# Side-chain requirements of a minibinder for a DUF2829 domain-containing protein

The site on this DUF2829 domain-containing protein from Bacillales mixes nonpolar helix surfaces, loops with exposed backbone, and charged side chains. A 65-residue minibinder must cover the hydrophobic parts while replacing the hydrogen bonds that polar groups lose when water is displaced. All structures here are modeled, and every binding effect is a prediction drawn from them, not a measurement.

Target sequence: METVEYELCEKCEQAMVDAGVVGLTTEEMKEQQAEFDFGMAISFLKEGEKVARKGWNGKGMWIYLVRGTNIPKSNLRNEAALQIADSPLETVQINSHIDMKAADGSIVIGWLASQTDMLAEDWVLV

Starting binder: QSDSDYEYYLSLILKKDGKTTPKLFRLEKPVTDEQLRRILDALIEHQGLDEITARQFRRPRRRRR

Modelled complex:
């Protein structure tokens, strides 16, 4: 019997179960709206999950990580292309950043965490 | 005050080779320091982890949705 997708080994999982410690899948976390702190939220963002403050729930509002990439300069449009038009480099680095899907359906590029957001413990998976 | 008024959780952030993996666990009751140490030691040894950040915490139990 082989388990290819396990993050934890079988012995480690059994030791946790024996201690009464029950893992939540991401699906269970979404269904139960399990709350966690910002450090966990950042880790989930890095895994490709969407996260939100619990009070944002039901408003269609969440944040997500956009992974950085290195693209040909010719792929840039609009104002960004103008800024690097004279660069001798053939590619440009687009850095990783966190965006927000806002309640009105717009995208906020470069979401800024307030201190309240960073200290919050009501982060959930969406 | 009463444990029945709270739900207990254990959050782990597992680190290996520069990658972090978040895990959240529900607890039937709080784990002791000895139990937690055993869990963390086992994970580090058998999974080959570089580091674990662990936090036990509680939330008031929800009465209805």
């Amino acid at each position: 019997m082989e388990t290819v997708e396990y993050e934890l080994c079988e012995k480690c999982e059994q030791a946790m179960v024996d201690a009464g410690v029950v893992g939540l899948t991401t699906e269970e976390m979404k269904e139960q709206q399990a709350e966690f702190d910002f450090g966990m939220a950042i880790s989930f963002l890095k895994e490709g999950e969407k996260v939100a403050r619990k009070g944002w729930n039901g408003k269609g509002m969440w944040i997500y990580l956009v992974r950085g990439t290195n693209i040909p300069k010719s792929n840039l449009r609009n104002e960004a292309a103008l800024q690097i038009a004279d660069s001798p480099l053939e590619t440009v680095q687009i850095n990783s950043h966190i965006d927000m899907k806002a309640a009105d359906g717009s995208i906020v590029i470069g979401w800024l965490a307030s201190q309240t957001d960073m200290l919050a413990e009501d982060w959930v998976l969406v | 005050q009463s444990d029945s008024d709270y739900e207990y959780y254990l959050s782990l952030i597992l680190k290996k080779d520069g990658k972090t993996t978040p895990k959240l666990f529900r607890l039937e009751k709080p784990v002791t320091d000895e139990q937690l140490r055993r869990i963390l030691d086992a994970l580090i040894e058998h999974q080959g982890l570089d580091e674990i950040t662990a936090r036990q915490f509680r939330r008031p139990r929800r009465r209805r949705r």

Each mutant alters the binder and is compared with the parent sequence, the best design up to that point.

## 1. p.Glu28Asp

If the binder takes on p.Glu28Asp, its engagement with the target will likely be preserved. Both loop residues form a backbone hydrogen bond with target Gly20, against which aspartate also rests. That bond needs no particular side chain, which may explain the tolerance. The parent sequence stays.

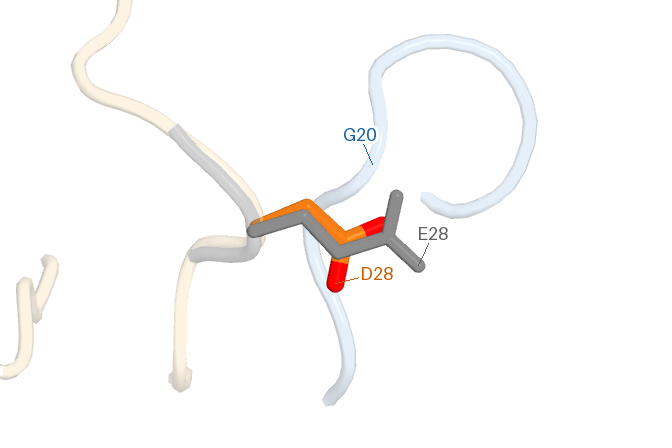
Binder p.Glu28Asp beside target Gly20, with the old side chain gray, the new one orange and target residues blue. Only one of the repeated predictions is pictured each time, with dashes for its possible hydrogen bonds; the text goes by what most predictions agree on, which may be fewer bonds.

## 2. p.Ile39Val

Variant p.Ile39Val is predicted to be affinity-lowering. In helix 1, valine still meets target Met16, but other contacts disappear: binder Phe25 with target Met16, binder Leu43 with target Cys12, and the hydrogen bond from binder Gln47 to the target Glu7 backbone. Removing one methyl group apparently loosens the surrounding packing. Ile39 is retained.

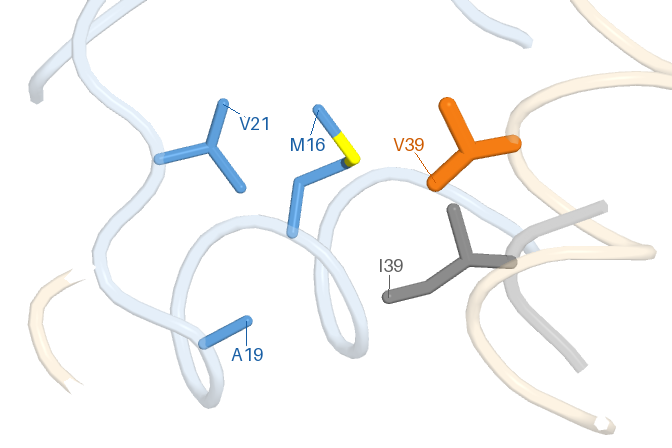
Binder p.Ile39Val with target Met16, Ala19 and Val21.

## 3. p.Lys23Leu

In a word, the prediction for p.Lys23Leu is better. Lysine in strand 2 only grazes target Glu7 and Met40, whereas leucine lies against target Tyr6. Binder Leu14 and Thr21 also reach Tyr6, and binder Gln35 meets target Ala19. An uncharged, hydrophobic side chain probably helps enclose the aromatic ring. This mutant becomes the parent sequence.

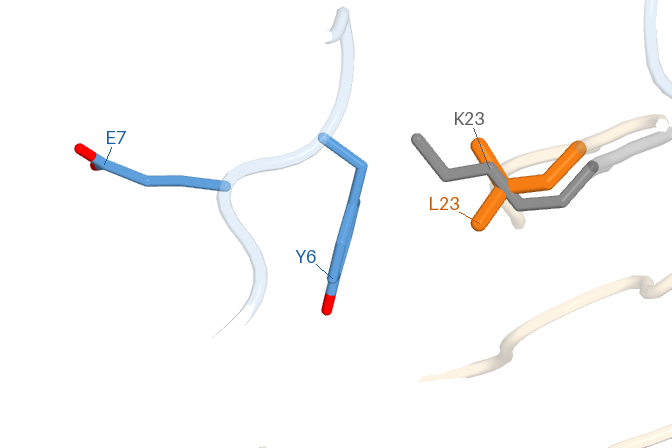
Binder p.Lys23Leu with target Tyr6 and Glu7.

## 4. p.Ala42Phe

With p.Ala42Phe, target engagement is expected to stay about the same. Alanine in helix 1 touches target Cys12; phenylalanine adds target Lys11 and Ala15, while binder Phe25 gains target Leu8. However, binder Leu23, Gln35 and Ile39 lose target Tyr6, Ala19 and Ala15, respectively. Gains and losses seem to cancel, and Ala42 remains.

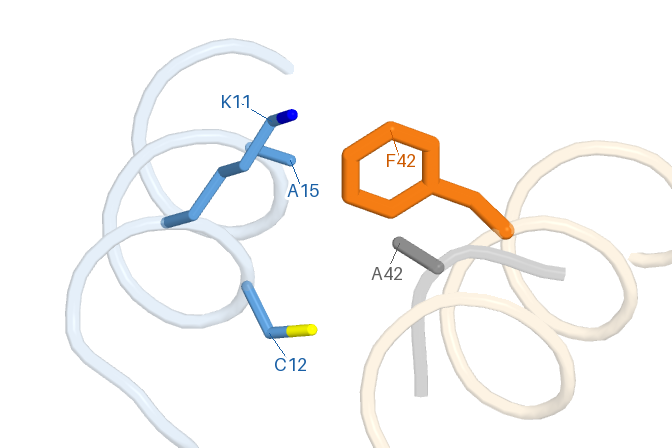
Binder p.Ala42Phe with target Lys11, Cys12 and Ala15.

## 5. p.Pro22Ser

Variant p.Pro22Ser is predicted to lower affinity sharply. Proline in strand 2 nestles against target Met40, Ser43, Phe44 and Glu47, while the mutant cannot be docked with confidence. Small, polar serine presumably supplies neither the ring's nonpolar surface nor its backbone rigidity. Pro22 is kept.

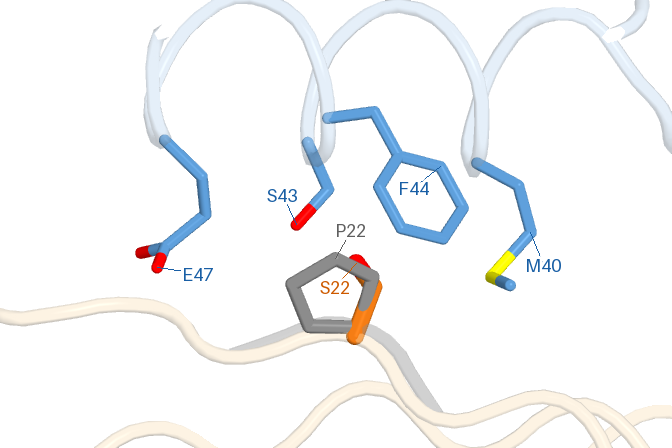
Binder p.Pro22Ser, laid onto the earlier design's pose, with target Met40, Ser43, Phe44 and Glu47.

## 6. p.Leu14Asp, p.Thr20Glu and p.Leu23Phe

Taken together, p.Leu14Asp, p.Thr20Glu and p.Leu23Phe are predicted to be far worse. In the parent sequence, Leu14 (strand 1) and Leu23 cover target Tyr6, and Thr20 (strand 2) hydrogen-bonds to target Ser43. No reliable binding mode emerges for the mutant. Charge and extra bulk beside Tyr6 are plausible causes, although this mutant cannot separate them. All three mutations are dropped.

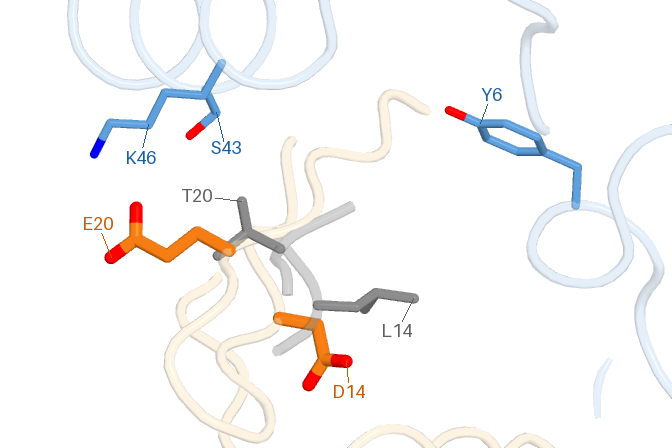
Binder p.Thr20Glu and p.Leu14Asp with target Tyr6, Ser43 and Lys46.

## 7. p.Arg26Ala

If the binder acquires p.Arg26Ala, engagement will likely be maintained. Alanine keeps the backbone hydrogen bond from strand 2 to target Val22 and adds contact with target Leu24. The main chain thus appears to matter more here than the long, charged side chain. The parent sequence is unchanged.

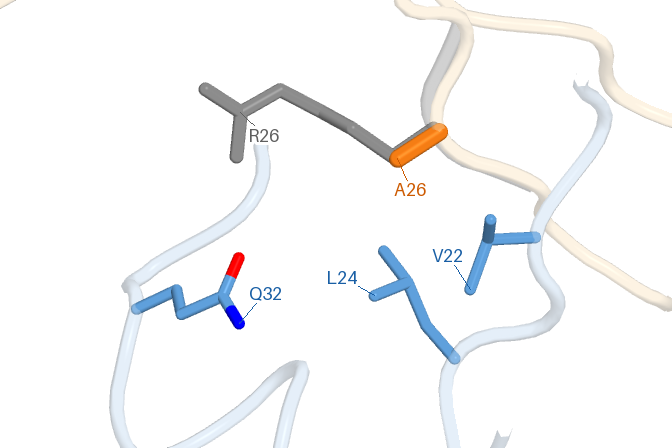
Binder p.Arg26Ala with target Val22, Leu24 and Gln32.

## 8. p.Phe25Pro

Variant p.Phe25Pro is predicted to be strongly affinity-lowering. Phenylalanine covers target Met16, Val21, Val22 and Gly23; with proline, the binder's placement becomes uncertain. Proline removes the aromatic surface and probably distorts strand 2 between binder Leu24 and Arg26, both of which pair with the target backbone. The mutation is discarded.

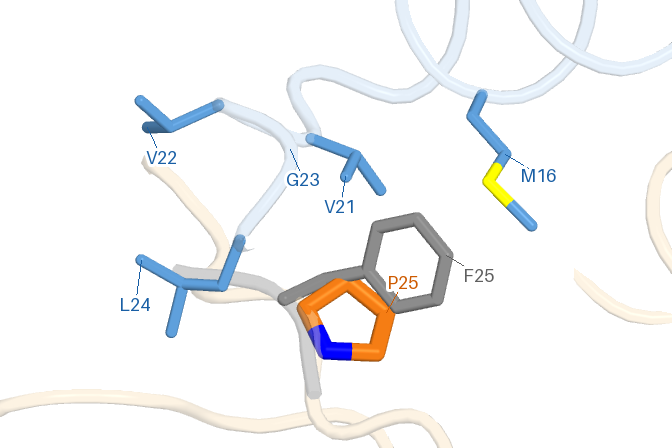
Binder p.Phe25Pro with target Met16, Val21, Val22, Gly23 and Leu24.

## 9. p.Ser11Leu, p.Thr21His and p.Arg55His

The combined prediction for p.Ser11Leu, p.Thr21His and p.Arg55His is much worse. Originally, Ser11 (strand 1) touches target Met40, Thr21 (strand 2) touches target Tyr6, and Arg55 (strand 3) forms salt bridges with target Asp37 and Glu121. The mutant yields no dependable complex. Crowding or the loss of arginine's charge and reach could be responsible, but neither is isolated. None of the mutations is kept.

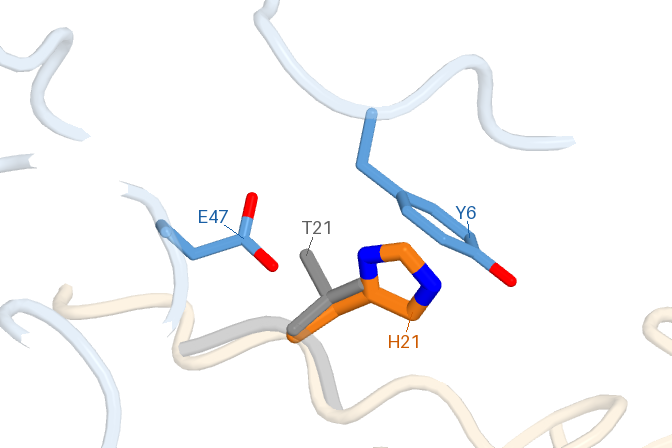
Binder p.Thr21His, laid onto the earlier design's pose, with target Tyr6 and Glu47.

## 10. p.Leu27Ser

If the binder takes on p.Leu27Ser, its engagement will likely be enhanced. Both residues contact target Val21 from the end of strand 2, and binder Phe25 now reaches target Val4. A smaller side chain may let the strand settle more comfortably, although the contacts explain little. This mutant becomes the parent sequence.

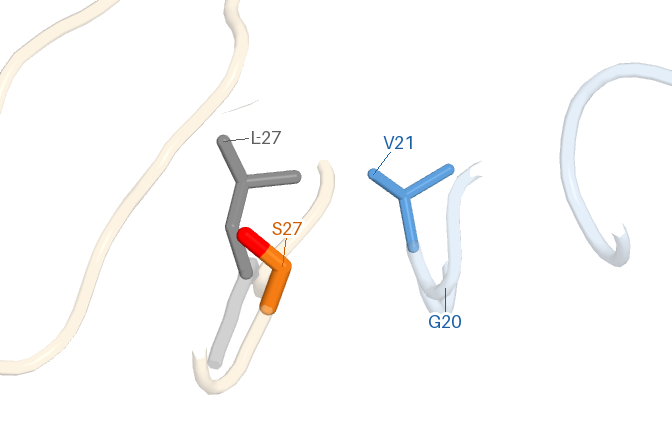
Binder p.Leu27Ser with target Gly20 and Val21.

## 11. p.Ser27Tyr

Variant p.Ser27Tyr is classed as affinity-lowering in the prediction. Tyrosine touches target Val21 just as serine does, so the contacts do not explain the decline. Since serine outperforms both leucine and tyrosine, bulk appears unfavorable here. Ser27 stays.

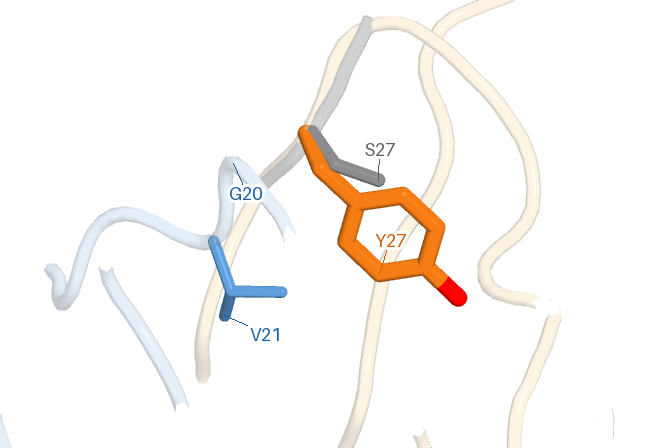
Binder p.Ser27Tyr with target Gly20 and Val21.

## 12. p.Phe57Gln

In a word, the predicted effect of p.Phe57Gln is neutral. Phenylalanine in strand 3 merely brushes target Glu35 and Phe36. Glutamine hydrogen-bonds to target Glu121, and binder Arg59 gains packing against target Glu35. The new bond may only repay the cost of displacing water. Phe57 is retained.

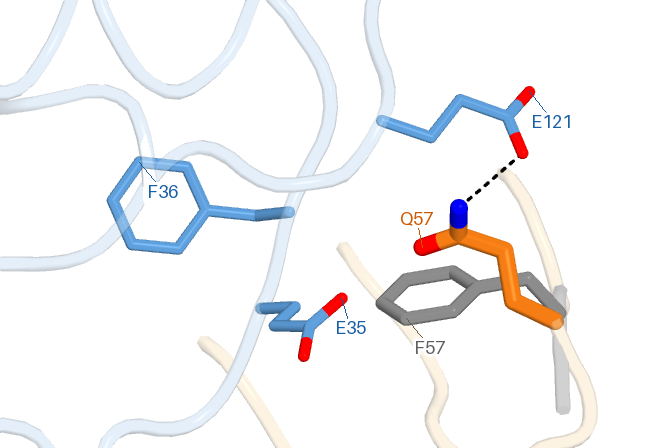
Binder p.Phe57Gln with target Glu35, Phe36 and Glu121.

## 13. p.Thr20Glu

With p.Thr20Glu alone, engagement is expected to be preserved. Threonine has only marginal contact with target Ser43, Lys46 and Glu47 in the current parent sequence. Glutamate hydrogen-bonds to Ser43 and forms a salt bridge with Lys46, while binder Phe57 gains target Glu35. Competition from water may limit the benefit. The mutation is not adopted here, but its tolerance suggests that mutant 6 suffers mainly from the changes near target Tyr6.

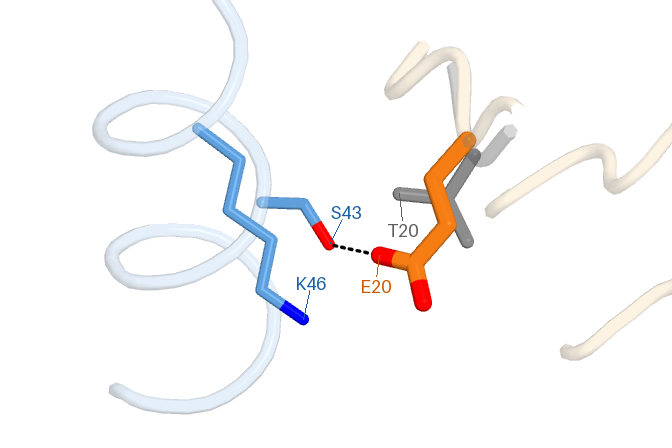
Binder p.Thr20Glu with target Ser43 and Lys46.

## 14. p.Arg37Gln

Variant p.Arg37Gln is predicted to be affinity-preserving. Neither side chain makes persistent contact with the target from this helix 1 position, so removing the charge plausibly matters little. The parent sequence stands.

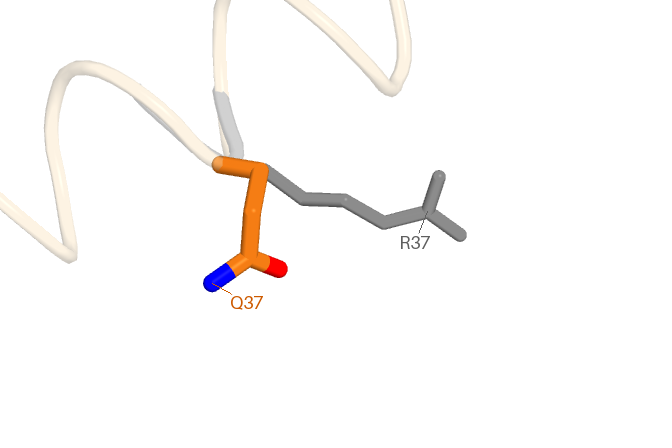
Binder p.Arg37Gln, with no target residue close enough to be drawn.

## 15. p.Leu12Gln, p.Leu14Met and p.Arg59Thr

For p.Leu12Gln, p.Leu14Met and p.Arg59Thr together, the prediction is far worse. In the parent sequence, Leu12 (strand 1) skims target Met16 and Met40, Leu14 contacts target Tyr6, and Arg59 (strand 3) forms a salt bridge with target Glu35 and a hydrogen bond to the target Glu121 backbone. None of the replacements holds a contact.

The binder shifts: its Ser11 and Ile13 leave target Met40, and its Thr21 leaves target Tyr6. New contacts from binder Tyr9, Gln47 and Arg58 to target Met40, Cys9 and Asp37, respectively, apparently cannot compensate. No single mutation can be blamed, and all are dropped.

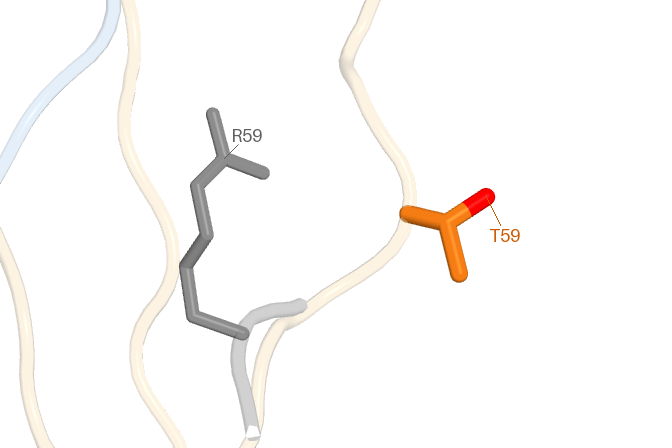
Binder p.Arg59Thr, with the old binder laid onto the new pose and no target residue close enough to be drawn.

## 16. p.Thr20Glu, p.Phe25Tyr and p.Gln56Leu

If the binder takes on p.Thr20Glu, p.Phe25Tyr and p.Gln56Leu, engagement will likely be enhanced. Glu20 again bonds with target Ser43 and Lys46. Tyr25 preserves the aromatic cover over target Met16, Val21, Val22 and Gly23 but loses Val4. Position 56 in strand 3 has no lasting target contact before or after.

Elsewhere, binder Ser27 gains a hydrogen bond to the target Gly20 backbone and binder Ile39 reaches target Ala19, while binder Leu24 loses target Met40 and binder Arg59 loses its bond to target Glu121. Because p.Thr20Glu alone is neutral, the gain probably requires at least one of the other mutations. All three are carried forward.

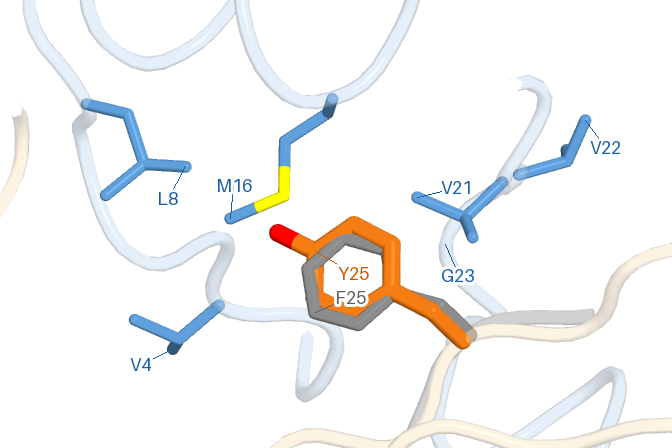
Binder p.Phe25Tyr with target Val4, Leu8, Met16, Val21, Val22 and Gly23.

## Final design and site preferences

Mutant 16 is the best overall, combining p.Thr20Glu, p.Lys23Leu, p.Phe25Tyr, p.Leu27Ser and p.Gln56Leu. Its interface is modeled with confidence, and its predicted binding is far better than that of the starting binder.

Final binder: QSDSDYEYYLSLILKKDGKETPLLYRSEKPVTDEQLRRILDALIEHQGLDEITARLFRRPRRRRR

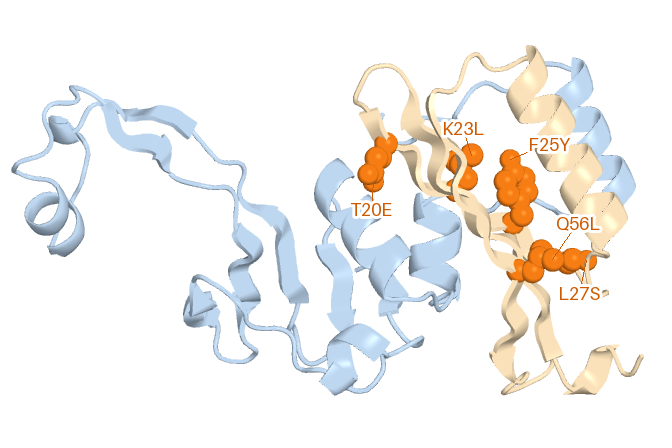
The final complex, with the target pale blue, the binder pale orange and side chains that differ from the start as orange spheres.

The predictions favor an intact strand 2, with binder positions 24 and 26 hydrogen-bonded to the backbone of target Leu24 and Val22. Along this strand, they favor proline at 22 against target Met40 and Phe44, leucine at 23 joining binder Leu14 on target Tyr6, an aromatic ring at 25 over target Met16 and Val21, and small serine at 27. In helix 1, isoleucine at 39 is preferred against target Met16.

Binder Arg55 and Arg59 complement target Asp37, Glu121 and Glu35, although they are altered only alongside other mutations. Binder positions 20, 26, 28, 37, 42 and 57 tolerate the replacements tried, and added contacts there bring no clear gain on their own. The predictions argue against serine at 22, proline at 25, bulk at 27, shortening Ile39 and, less certainly, disturbing the hydrophobic cluster around target Tyr6.